User: The site on this probable ferredoxin from Blastopirellula mixes greasy side chains, including a tryptophan, with charged and polar groups. How can a minibinder cover the first kind while satisfying the second?

Target: MPNWVRVAAISEVPADGGLERVVAGRIIGLFCVDDRYFAIDGICAHQGGPVGKGGICGAIVTCPWHGWQYDVTSGKHELSEIRQQTFPVERRGDDLFVDMEERS

Starting binder: NPYLFEFLKKLLEILKMDISKEEKKELLREIQKTYVEVIREYVRNGGDYEIYKKVDDEATKAMRELERQLQ

Modelled complex:
Amino acid sequence: MPNWVRVAAISEVPADGGLERVVAGRIIGLFCVDDRYFAIDGICAHQGGPVGKGGICGAIVTCPWHGWQYDVTSGKHELSEIRQQTFPVERRGDDLFVDMEERS
Amino acid sequence: NPYLFEFLKKLLEILKMDISKEEKKELLREIQKTYVEVIREYVRNGGDYEIYKKVDDEATKAMRELERQLQ
């Protein structure tokens, strides 16, 4: 059963980086790519850096600590099997909602 | 949460140590092994985001300086 939570206004999401939000006991990074919105785990799976507020180029976010790069649309790290968890995002008017339902 | 501050304390100690680059890299790897879970546990248990943010901002500064030393 989905758990949709309002996380931000669309205007709050930077064009060139992530917006960090605490949602349902987790830190989430929100990103805009080609007028679409994506949410990933904001804590870098590599070593805990704040990837949720990393700089983004196209769909690729760069963690500020060690420069690990993830595709925000899929959570994939290009050079390993490591992935950031992703979360469904819905735009509802000028607001963004994220489905925080656990799927494990 | 004492574990958040403990990570930052250890990171700052490594930064100041007069030891080789390779020794610093090894110590850094050791303290980072558990930090992801420390953050996740803190936030999961309702920890104050502003406290996390302050610790993380300082840790990021220290990480940037340490990466510069290790080049």

Advisor: The starting design mainly uses helices 2 and 3. Binder F7, Y35, T60 and M63 gather around target W65, while V43 and Y52 rest on target I27. Binder R40 forms a salt bridge with target D41, as D56 and D57 do with target K53. However plausible, all structures and binding effects here are computed, not measured.

User: Is the D56S+A62I mutant a stronger or weaker binder than the starting design?

Advisor: Much stronger, by prediction. On helix 3, S56 gives up the salt bridge to target K53 and only grazes target P50, while position 62 has no steady contact before or after. Binder Q32 gains packing on target W65, and R40 on target I43. Perhaps the smaller serine lets helix 2 settle, though neither substitution is isolated. Both carry forward.

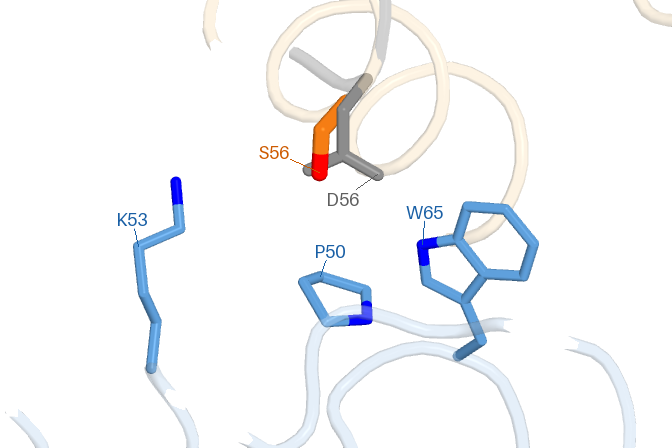
D56S is shown with target P50, K53 and W65, with the old side chain gray, the new one orange and target residues blue. Each close-up shows one of several predicted models, with close polar atoms joined by dashes; the discussion ignores those that don't recur across predictions.

User: What is the expected binding outcome of Y52M+S56D?

Advisor: Probably greatly diminished binding relative to the best design so far. Binder Y52, on helix 3, hydrogen-bonds to target E20 and lies against I27. The mutant docks differently, with M52 on target W65 and D56 bonding to target Q47 and H66. Losing the tyrosine may remove an anchor. Neither substitution is kept.

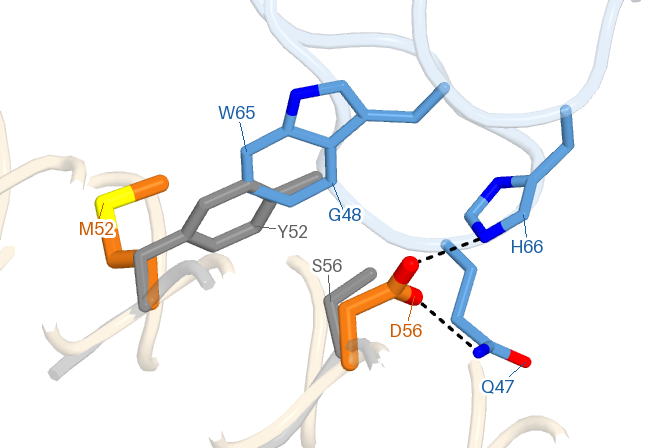
Y52M+S56D is shown with target Q47, G48, W65 and H66, the old binder laid onto the new pose.

User: Is R29A+Y52Q+E67K going to bind the target worse?

Advisor: Yes, far worse in the prediction, so it is set aside. Beforehand, binder R29 and E67 only brush target Q47 and W65, making the better-connected Y52 the likeliest loss. The mutant cannot be placed reliably, so its contacts are unknown.

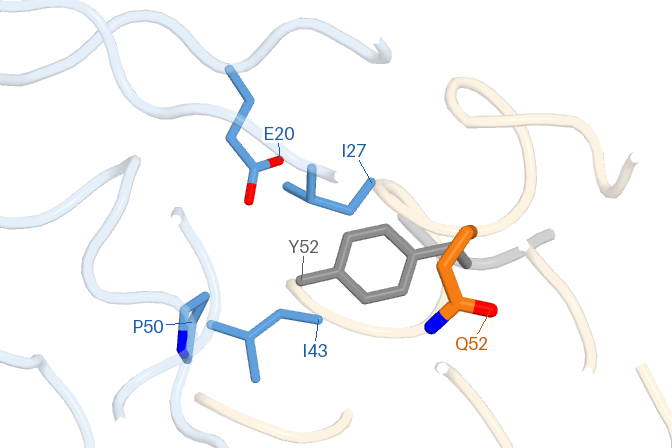
Y52Q is shown with target E20, I27, I43 and P50, the mutant laid onto the earlier pose.

User: State how I19L+Y35M+V36I alters the interaction with the target.

Advisor: The predicted interaction is diminished. On helix 2, I36 fits more closely against target Q47 and G48, but M35 loses the tyrosine's contact with target W65. Binder loop position 19 has no steady contact either way. The lost aromatic packing may outweigh the gain, and nothing is kept.

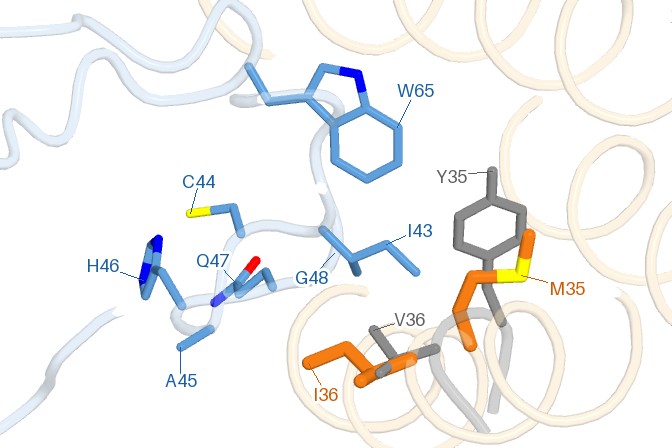
V36I+Y35M is shown with target I43, Q47, G48 and W65.

User: Characterise the effect of Y35R+R40V on binding.

Advisor: Very unfavourable: modelled binding suffers greatly, and both are dropped. Neither new helix 2 residue holds a steady contact. The binder loses Y35's packing on target W65, along with R40's salt bridge to target D41 and hydrogen bond to the target I43 backbone. Valine lacks the reach and charge to replace arginine.

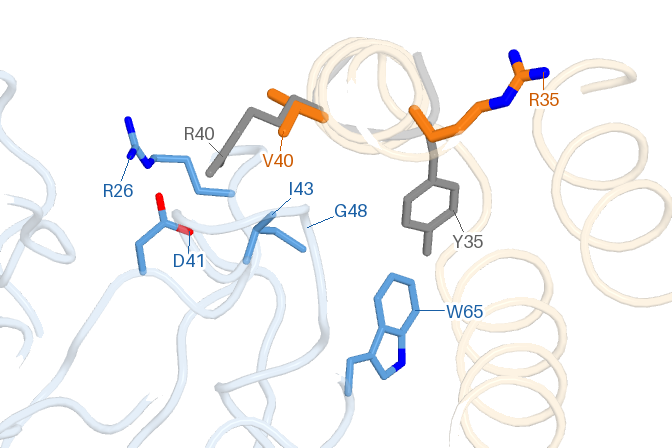
R40V+Y35R is shown with target R26, D41, I43, G48 and W65.

User: Is Y35L+V43L+M63Y stronger or weaker than the best design so far?

Advisor: Weaker, as predicted binding goes, so it is discarded. Binder L35 still reaches target W65, and Y63 retains methionine's partners, target W65 and H66. On helix 2, however, V43 nestles against target G25, R26 and I27, whereas L43 meets only I27. Leucine may fit that spot poorly.

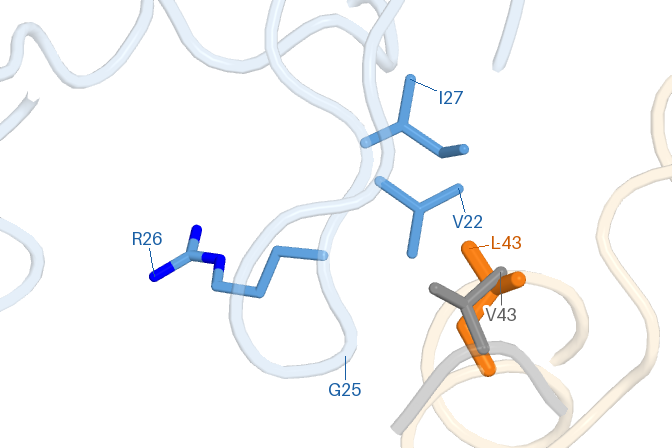
V43L is shown with target V22, G25, R26 and I27.

User: What outcome is expected from F7N+Y52F?

Advisor: Probably diminished binding. On helix 1, N7 loses phenylalanine's contact with target W65. Binder F52 still lies against target I27 but has no hydroxyl to bond with target E20. Either loss could be responsible, and neither substitution stays.

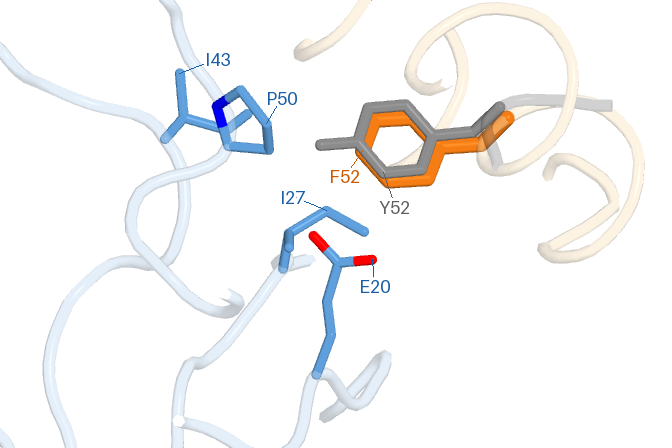
Y52F is shown with target E20, I27, I43 and P50.

User: Is Y49K+Y52T going to bind worse?

Advisor: Yes, it is predicted to be far worse and is dropped. Both helix 3 tyrosines hydrogen-bond to target E20, and together they cover target V22 and I27. Lysine and threonine probably cannot reproduce that pairing of broad ring and polar tip, although no dependable pose emerges to show it.

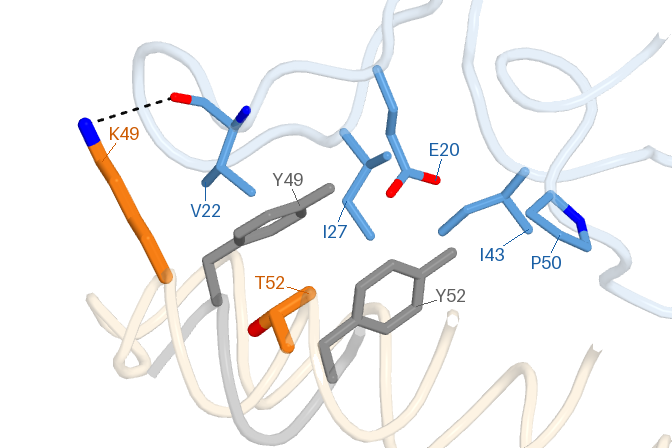
Y52T+Y49K is shown with target E20, V22, I27, I43 and P50.

User: State how Y49V+A59V alters the interaction.

Advisor: The computed interaction is diminished. On helix 3, V49 keeps target V22 but no longer reaches E20 or I27. Binder V59 touches target W65 as alanine does, yet binder F7 loses that contact. Shorter reach and crowding are both possible causes. Neither substitution carries forward.

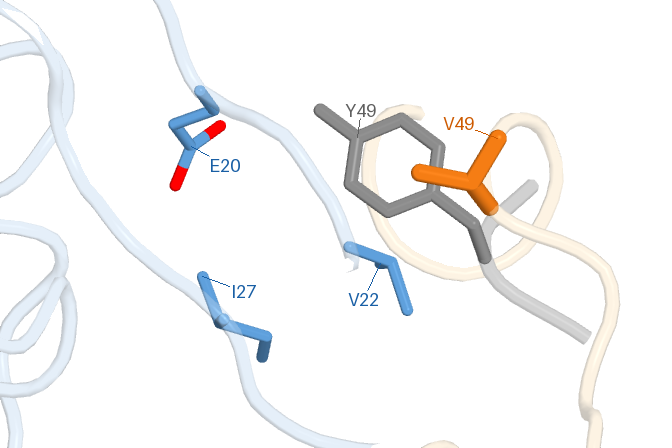
Y49V is shown with target E20, V22 and I27.

User: Characterise the effect of Q32M+S56L.

Advisor: Strongly unfavourable: predicted binding suffers, and the pair is rejected. Beforehand, binder Q32 on helix 2 lies against target Q47 and W65, and S56 skims target P50. The mutant has no trustworthy placement, so lost polarity at 32 and excess bulk at 56 are only guesses.

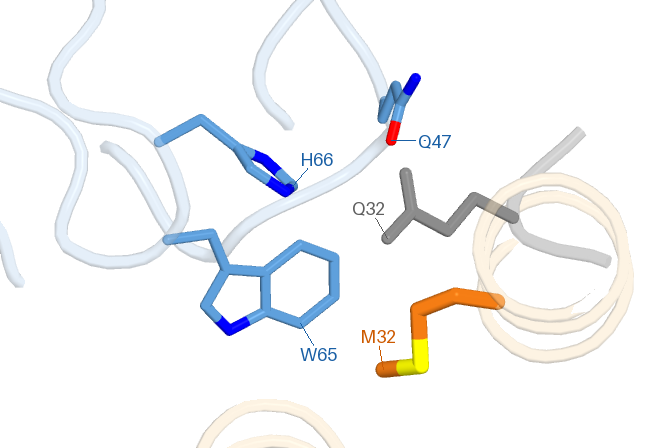
Q32M is shown with target Q47, W65 and H66.

User: Does N1Q+Q32E make a stronger or weaker binder?

Advisor: Stronger, in the prediction. Binder position 1, in a loop, has no steady contact either way. E32 keeps glutamine's packing and adds a hydrogen bond to target H66, which also gains one from binder E67. A carboxylate is a good acceptor for histidine, making Q32E the likelier contributor. Both substitutions join the best design so far.

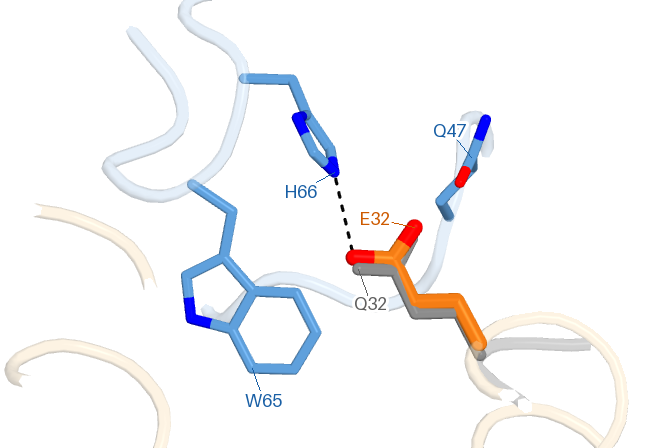
Q32E is shown with target Q47, W65 and H66.

User: What is the expected outcome of R44L+A59I?

Advisor: Probably greatly diminished binding, so neither is kept. Position 44, on helix 2, only grazes target G25 in either form, and I59 still meets target W65. Elsewhere, binder R40 loses packing on target I43, and Y49 on target I27. Isoleucine may wedge the binder outward, but the local contacts do not explain so large a drop.

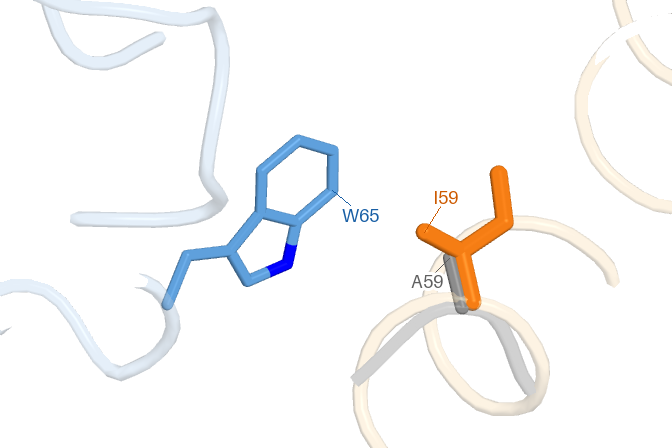
A59I is shown with target W65.

User: Is V43E+M63Q+E67I going to bind worse?

Advisor: Yes, worse as modelled, and it is set aside. Binder E43 gains a salt bridge to target R26 and a bond to the target I27 backbone, while Q63 stays on target W65. However, I67 cannot bond to target H66, and binder R40 and Y52 lose their hydrogen bonds to target I43 and E20. The new polar contacts seem to come at the expense of existing ones.

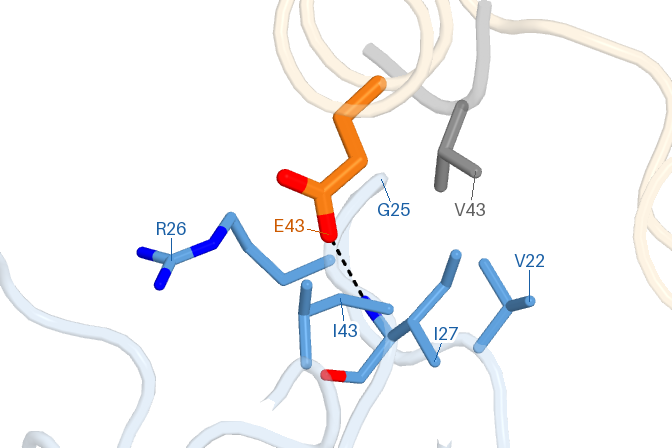
V43E is shown with target V22, G25, R26, I27 and I43.

User: State how E32M+A59W alters the interaction.

Advisor: The predicted interaction is greatly diminished. Binder M32 still lies against target Q47 and W65 but loses the hydrogen bond to target H66. Binder W59 meets target W65 while binder F7 loses touch with it, which suggests crowding. Both substitutions are dropped.

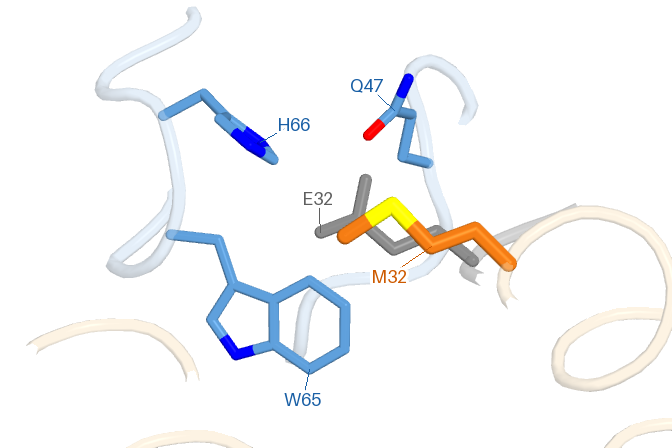
E32M is shown with target Q47, W65 and H66.

User: Characterise the effect of E32D+Y52K.

Advisor: Very unfavourable: expected binding suffers badly, and neither stays. No reliable complex emerges. Aspartate may be too short to reach target H66 as binder E32 does, and lysine lacks the ring that Y52 sets against target I27.

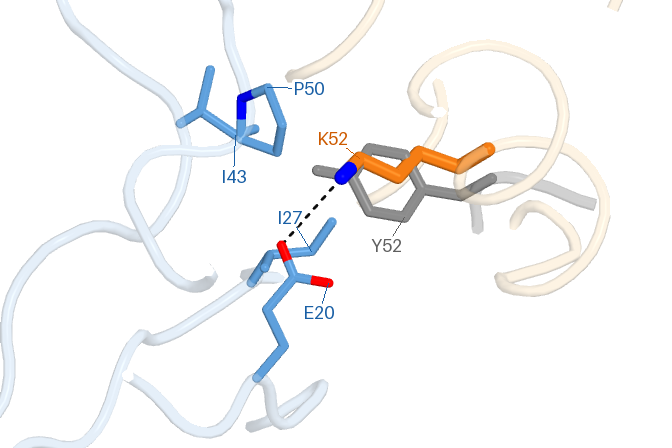
Y52K is shown with target E20, I27, I43 and P50.

User: Is R29D+I39V+E67S stronger or weaker than the best design so far?

Advisor: Stronger, by prediction, and all three carry forward. On helix 2, D29 replaces arginine's packing on target Q47 with a hydrogen bond, and binder E32 now bonds to Q47 too. V39 rests on target I43, which isoleucine only brushes, while binder Y35 and V36 gain contact with target G48. S67, on helix 3, gives up the bond to target H66. A closer fit of helix 2 plausibly outweighs that loss.

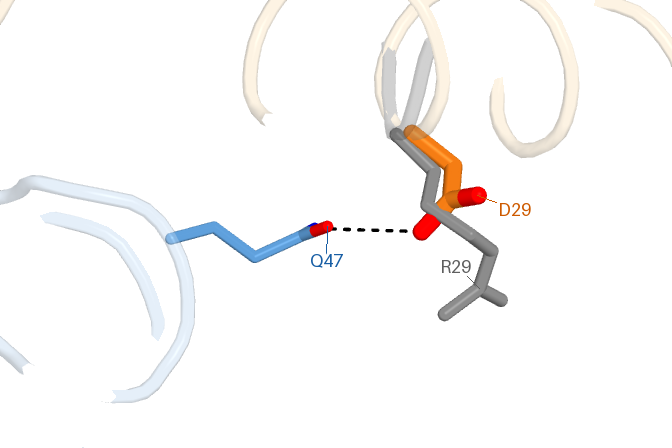
R29D is shown with target Q47.

User: What is the expected outcome of D29S+Y52K+K53E?

Advisor: Probably greatly diminished binding, so none is kept. Binder K52 forms a salt bridge with target E20 and still touches I27, and E53 turns a like-charge pairing with target K53 into a salt bridge. Yet binder positions 29 and 32 both lose their hydrogen bonds to target Q47. Charge pairing apparently cannot repay the loss of those bonds and the tyrosine ring.

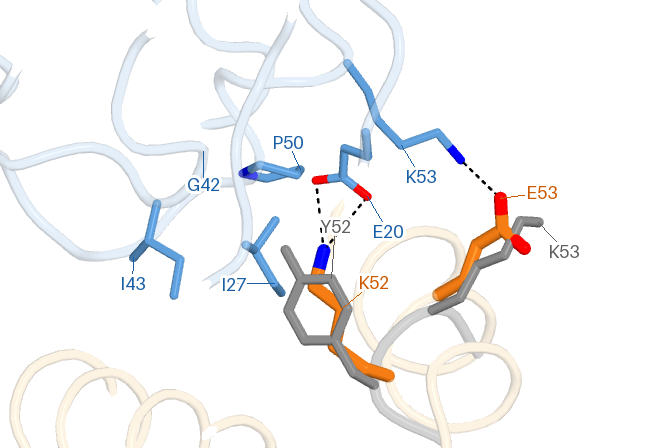
Y52K+K53E is shown with target E20, I27, I43, P50 and K53.

User: Which design is best overall?

Advisor: The one carrying N1Q+R29D+Q32E+I39V+D56S+A62I+E67S. It is predicted to bind far better than the start, with a confidently modelled interface.

Final binder: QPYLFEFLKKLLEILKMDISKEEKKELLDEIEKTYVEVVREYVRNGGDYEIYKKVSDEATKIMRELSRQLQ

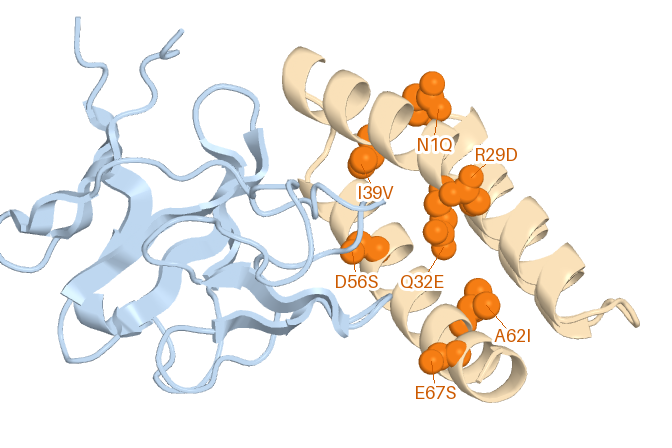
The whole final complex is shown with the target pale blue, the binder pale orange and side chains that differ from the start as orange spheres.

User: What does this target want from a binder?

Advisor: Every mutant combines substitutions, so individual preferences are inferred. The predictions favor tyrosines at binder 49 and 52, whose rings cover target I27 while their hydroxyls bond to target E20. Around target W65, they favor aromatic F7 and Y35 and a small A59, supported by T60 and M63.

Along helix 2, they favor acceptors of suitable length: D29 for target Q47, and E32 for target Q47 and H66. Compact valines suit binder 36, 39 and 43, while R40 reaches target D41 and the I43 backbone. On helix 3, serine is the favored residue at 56.

They argue against enlarging binder 56 or 59, placing methionine at 32, or replacing the interface aromatics and R40. New salt bridges do not appear to be worth the loss of established packing and hydrogen bonds.